# Edits to a nanobody against a 3-keto-disaccharide hydrolase domain

The nanobody covered a surface made mostly of loops, with some strand and helix residues, on a 3-keto-disaccharide hydrolase domain-containing protein from Acidobacteriota. This surface mixed charged, polar, aromatic and aliphatic side chains.

Target sequence: MYKIAIALLLTLPFGFAADEAGFTPLFDGKTLNGWKLVGGHGPGYVVQEGKIVCPADGGGNLFTEKEFGNFAFRFEFKLTPGANNGIGIRAPYEGDAAYQGMEIQILDDGDKVYQGKIRPEQYHGSVYDVIPARTGYRKPVGEWNEEEIVADGRRIKVTLNGVIILDADLSIVKEPQVLAHHPGLARTAGHIGFLGHGSLVEFRNIRVKPLP

Starting nanobody: QVQLVESGGGLVQAGGSLRLSCAASGSSFSSLAMGWYRQAPGKQRELVAAIGDMGDTNYADSVKGRFTISRGNAKNTVYLQMNSLSVEDTAVYYCAAGYVKRPEYLRKPGYVGYWGQGTQVTVSS

All structures and binding outcomes were computational predictions, not experimental measurements. Residues were numbered sequentially along each chain, not by an antibody scheme. Each mutant was made from, and compared with, the best design so far, called the reference.

## Glutamate in place of Lys101

Lys101, in the binder's CDR3, formed a salt bridge with target Glu103, made a backbone hydrogen bond to Asp96, and lay against target Ala98, Tyr99 and Tyr128. Glutamate here was strongly disfavored by the calculation. No reliable binding pose emerged, probably because the edit brought a negative charge into an acidic site.

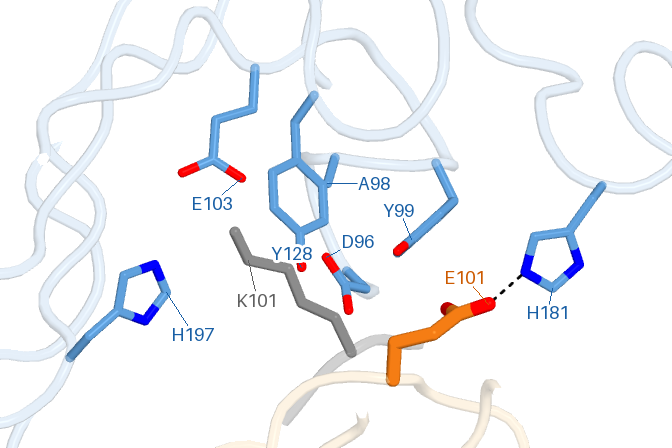
Glutamate (orange) in place of Lys101 (gray), with target residues in blue, including Asp96, Glu103 and Tyr128. The close-ups each come from a single predicted structure, whose polar contacts are dashed; the discussion ignores those that don't recur across predictions.

## Glycine in place of Ser30

In CDR1, Ser30 hydrogen-bonded to target Arg119. Glycine left predicted affinity about the same and was not kept. It only grazed Arg119, and neighboring CDR1 packing was lost, but new CDR3 contacts with target Gln105, His181 and His197 may have compensated.

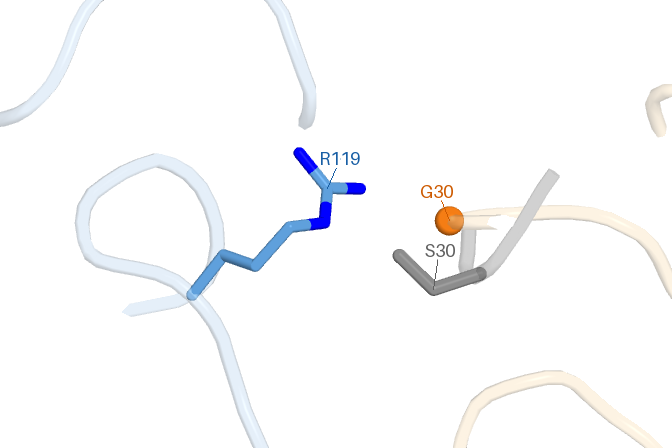
Glycine in place of Ser30, beside target Arg119.

## Phenylalanine in place of Val100

Val100 of CDR3 rested against target Asp96. With phenylalanine, the nanobody was far less likely to bind, by the model. It could not be placed with confidence, suggesting that the ring was too bulky for this position.

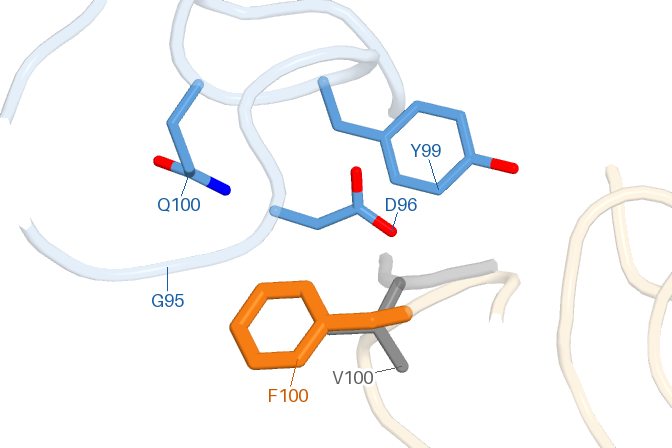
Phenylalanine in place of Val100, near target Gly95, Asp96, Tyr99 and Gln100.

## Asparagine in place of Asp53 and threonine in place of Val100

Asp53 of CDR2 lay against target Tyr128 and hydrogen-bonded to it, while binder Val100 contacted Asp96. Predicted binding was much weaker with asparagine and threonine. The model found no convincing pose. Both edits roughly preserved shape, so altered charge or polarity was a plausible cause, but neither could be blamed individually.

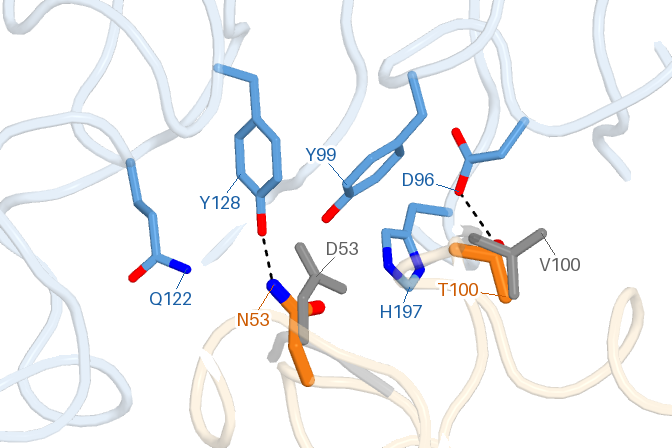
Asparagine in place of Asp53 and threonine in place of Val100, near target Asp96, Gln122 and Tyr128.

## Leucine in place of Asp53

Leucine removed the binder carboxylate that hydrogen-bonded to target Tyr128. The calculation strongly favored this mutant, which became the reference. Leu53 only brushed target Tyr99, Lys117, Arg119, Gln122 and Tyr128, so its own contacts did not explain the gain. Shifts elsewhere may have contributed: binder Ser31 lost contacts, while Ser30 gained a backbone hydrogen bond to target Arg119 and binder Lys101 bonded to Asn84.

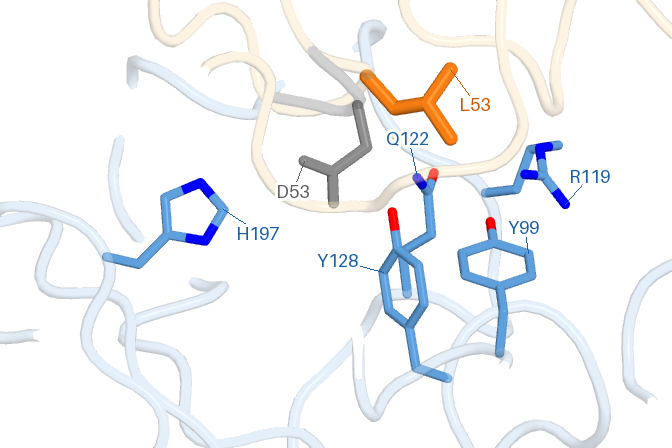
Leucine in place of Asp53, near target Tyr99, Arg119, Gln122 and Tyr128.

## Serine in place of Tyr99

The binder's Tyr99, in CDR3, packed against the target's Tyr99 and His181 and hydrogen-bonded to the histidine. Serine was predicted to destabilize the complex severely. No dependable pose remained, probably because so short a side chain could not replace the aromatic packing.

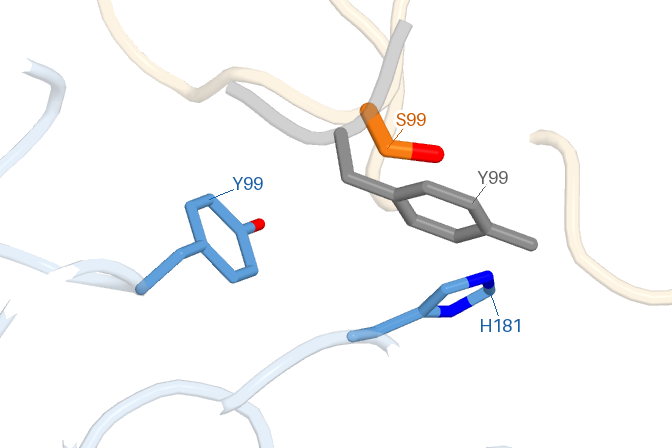
Serine in place of binder Tyr99, with target Tyr99 and His181.

## Valine in place of Met54

Met54 of CDR2 sat against a largely hydrophobic patch of target Leu107, Tyr114, Ile118 and Gln122. Predicted affinity was lower with valine. It retained only Tyr114 and Ile118, suggesting that the short, branched side chain lacked the reach to cover the patch.

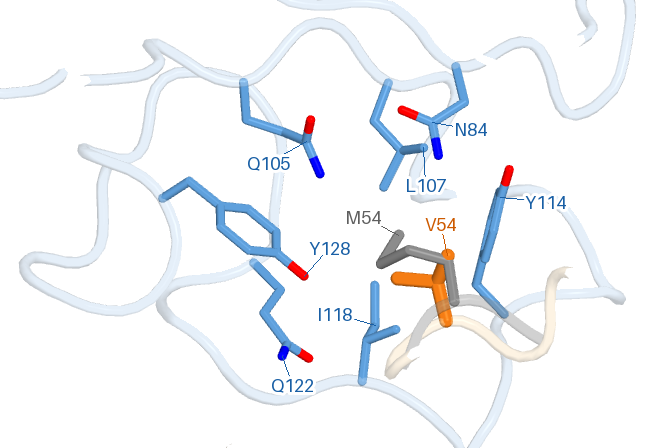
Valine in place of Met54, among target Leu107, Tyr114, Ile118 and Gln122.

## Arginine in place of Ser31

Ser31 of CDR1 made only glancing contact with target Tyr99, Arg119 and Asp129. Arginine gave stronger predicted binding and was carried forward. It formed salt bridges with target Glu121 and Asp129 and hydrogen-bonded to the Asp129 backbone. These attractions apparently outweighed the nearby positive charge of Arg119.

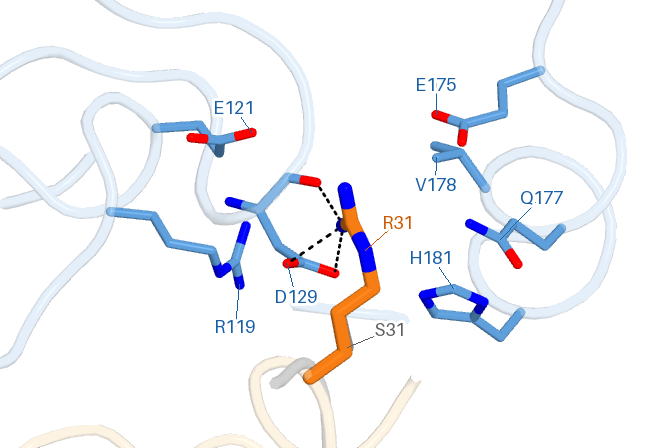
Arginine in place of Ser31, near target Arg119, Glu121 and Asp129.

## Glutamine in place of Asp56 and lysine in place of Tyr105

Asp56 of CDR2 touched and hydrogen-bonded to target His197. Tyr105 of CDR3 covered target Gly95 and Asp96, bonding to Asn61 and the Gly95 backbone. Together, glutamine and lysine were disfavored by the calculation. Gln56 merely skimmed target Asn84, and Lys105 kept only the Gly95 bond, although binder Ser28 gained one to Gln177. Lost contacts at either position could have been responsible.

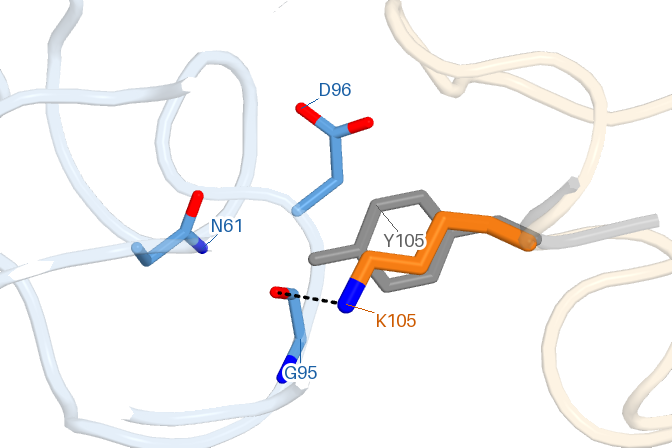
Lysine in place of Tyr105, with target Asn61, Gly95 and Asp96.

## Aspartate in place of Ser28

Ser28 of CDR1 scarcely reached target Gln177. Predicted binding was essentially unchanged with aspartate, and the reference stood. Asp28 lightly touched target Gln177 and His181, consistent with a peripheral position.

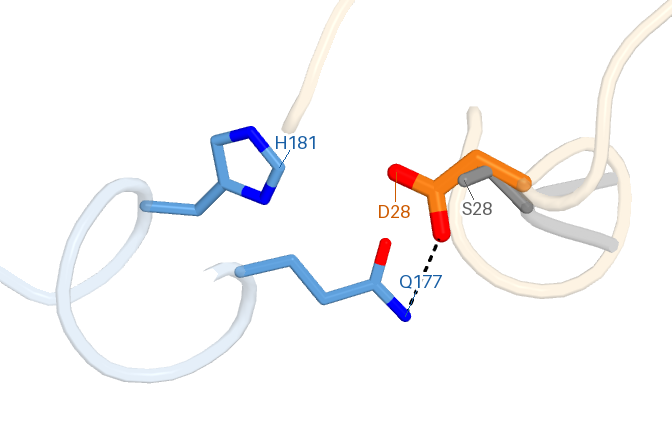
Aspartate in place of Ser28, near target Gln177 and His181.

## Aspartate in place of both Leu53 and Gly113

Binder Leu53 loosely contacted target residues including Arg119, Gln122 and Tyr128, whereas Gly113 of CDR3 had no persistent partner. The paired aspartates were predicted to stabilize the complex, and this mutant became the reference.

Asp53 regained its hydrogen bond to target Tyr128 and, unlike at the start, also bonded to Gln122 and formed a salt bridge with Arg119, despite lying near Asp129. Binder Met54 added packing against Tyr128, while Tyr105 lost its Gly95 bond. Aspartate may have suited position 53 better with Arg31 present. Asp113 made no lasting target contact, but the effects of the edits could not be separated.

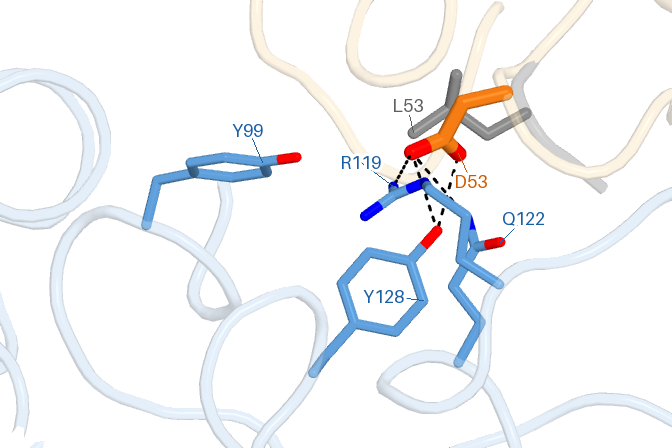
Aspartate in place of Leu53, with target Tyr99, Arg119, Gln122 and Tyr128.

## Leucine in place of Arg31

Binder Arg31 paired with target Glu121 and Asp129. Leucine made the nanobody less likely to bind, by the model. It had only faint contact with target Tyr99, Arg119 and Asp129. A backbone hydrogen bond gained between binder Ser30 and target Arg119 apparently could not offset the lost salt bridges.

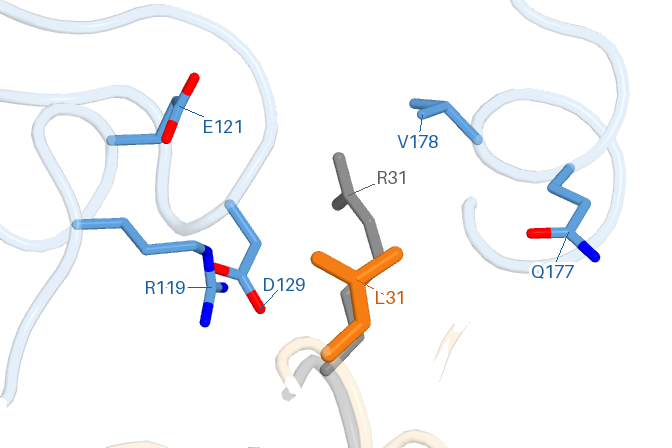
Leucine in place of Arg31, near target Arg119, Glu121 and Asp129.

## Tyrosine in place of Arg31

Tyrosine replaced the same arginine, which bridged target Glu121 and Asp129 close to Arg119. The mutant had lower predicted affinity. Its ring leaned on Arg119 and its hydroxyl bonded to Glu121, while binder Ser30 again gained the backbone bond. Neutral contacts seemed an incomplete substitute for charge pairing.

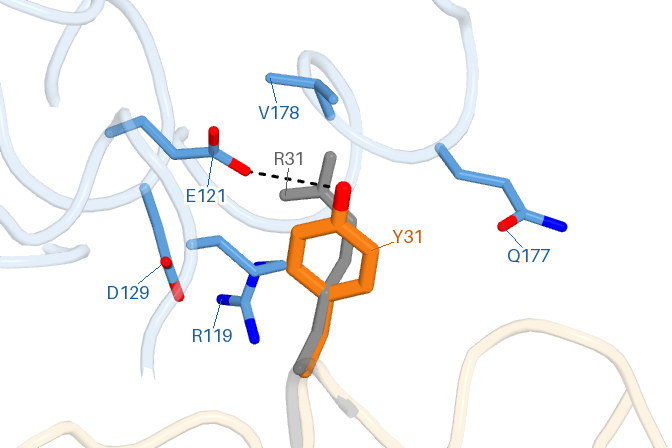
Tyrosine in place of Arg31, near target Arg119, Glu121 and Asp129.

## Threonine in place of Tyr99 and serine in place of Pro103

In CDR3, Tyr99 lay against target Tyr99 and His181, and Pro103 grazed target His197. Threonine and serine together made predicted binding far weaker. Thr99 retained only His181, Ser103 had no stable contact, and binder Asp53 lost its links to Arg119 and Gln122. Given the earlier serine mutant at position 99, loss of the ring was the likelier cause, although removing proline may also have loosened the loop.

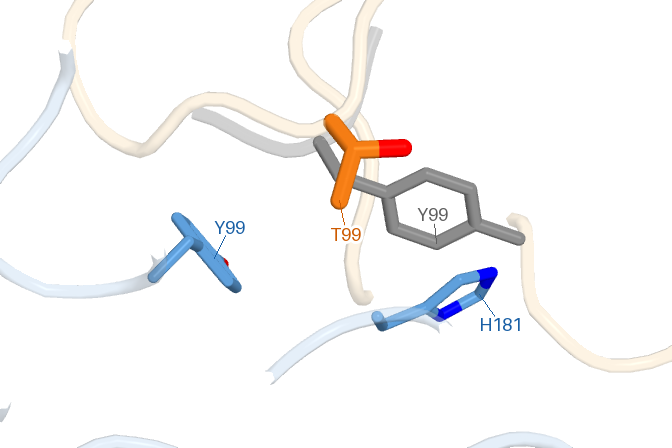
Threonine in place of binder Tyr99, with target Tyr99 and His181.

## Proline in place of Asp56 and glycine in place of Arg102

Binder Asp56 hydrogen-bonded to target His197. Arg102 of CDR3 lay along target Gly196 and His197, bonding to Asn61, Asp96 and the Gly196 backbone. The calculation disfavored the proline and glycine pair. Pro56 made no consistent contact, and Gly102 kept only its backbone bond to Asp96. Both edits withdrew contacts from the His197 loop, and either may have mattered.

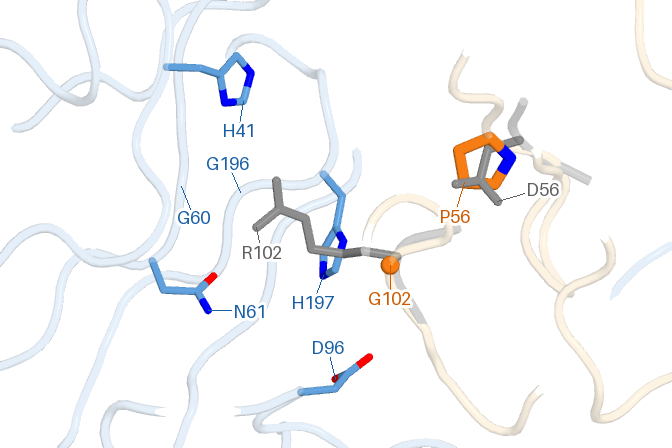
Glycine in place of Arg102 and proline in place of Asp56, near target Asn61, Asp96, Gly196 and His197.

## The resulting design and the target's preferences

Best design overall: QVQLVESGGGLVQAGGSLRLSCAASGSSFSRLAMGWYRQAPGKQRELVAAIGDMGDTNYADSVKGRFTISRGNAKNTVYLQMNSLSVEDTAVYYCAAGYVKRPEYLRKPGYVDYWGQGTQVTVSS

This design carried arginine in place of Ser31 and aspartate in place of Gly113, with position 53 back to aspartate. Its modelled interface was confident, and its predicted affinity was far higher than that of the starting nanobody.

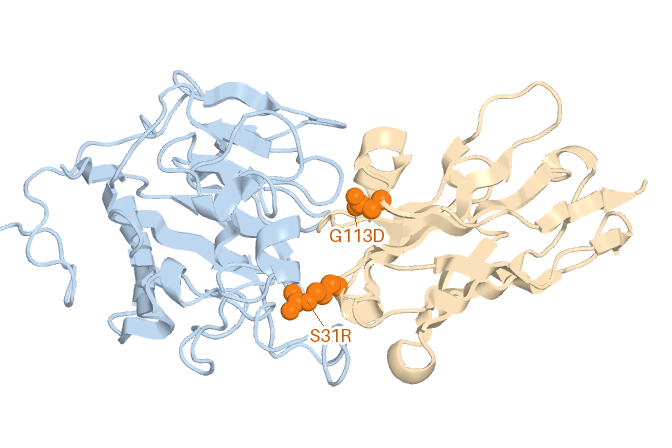
The whole complex, with the target pale blue, the binder pale orange, and the altered side chains Arg31 and Asp113 as orange spheres.

The predictions favored positive binder side chains opposite the target's acids: arginine at 31 for Glu121 and Asp129, and lysine at 101 for Glu103. They also favored a long hydrophobic residue at 54, an aromatic ring at 99 and compact valine at 100. Position 53 appeared to depend on context, with leucine preferred initially and aspartate in the company of Arg31 and Asp113. Binder Asp56, Arg102 and Tyr105 seemed worth keeping, though they were changed only in pairs, while positions 28 and 30 tolerated the edits tried.

The calculations argued against reversing the charge at 101, neutralizing 31, adding bulk at 100, or shortening the side chains at 54 and 99.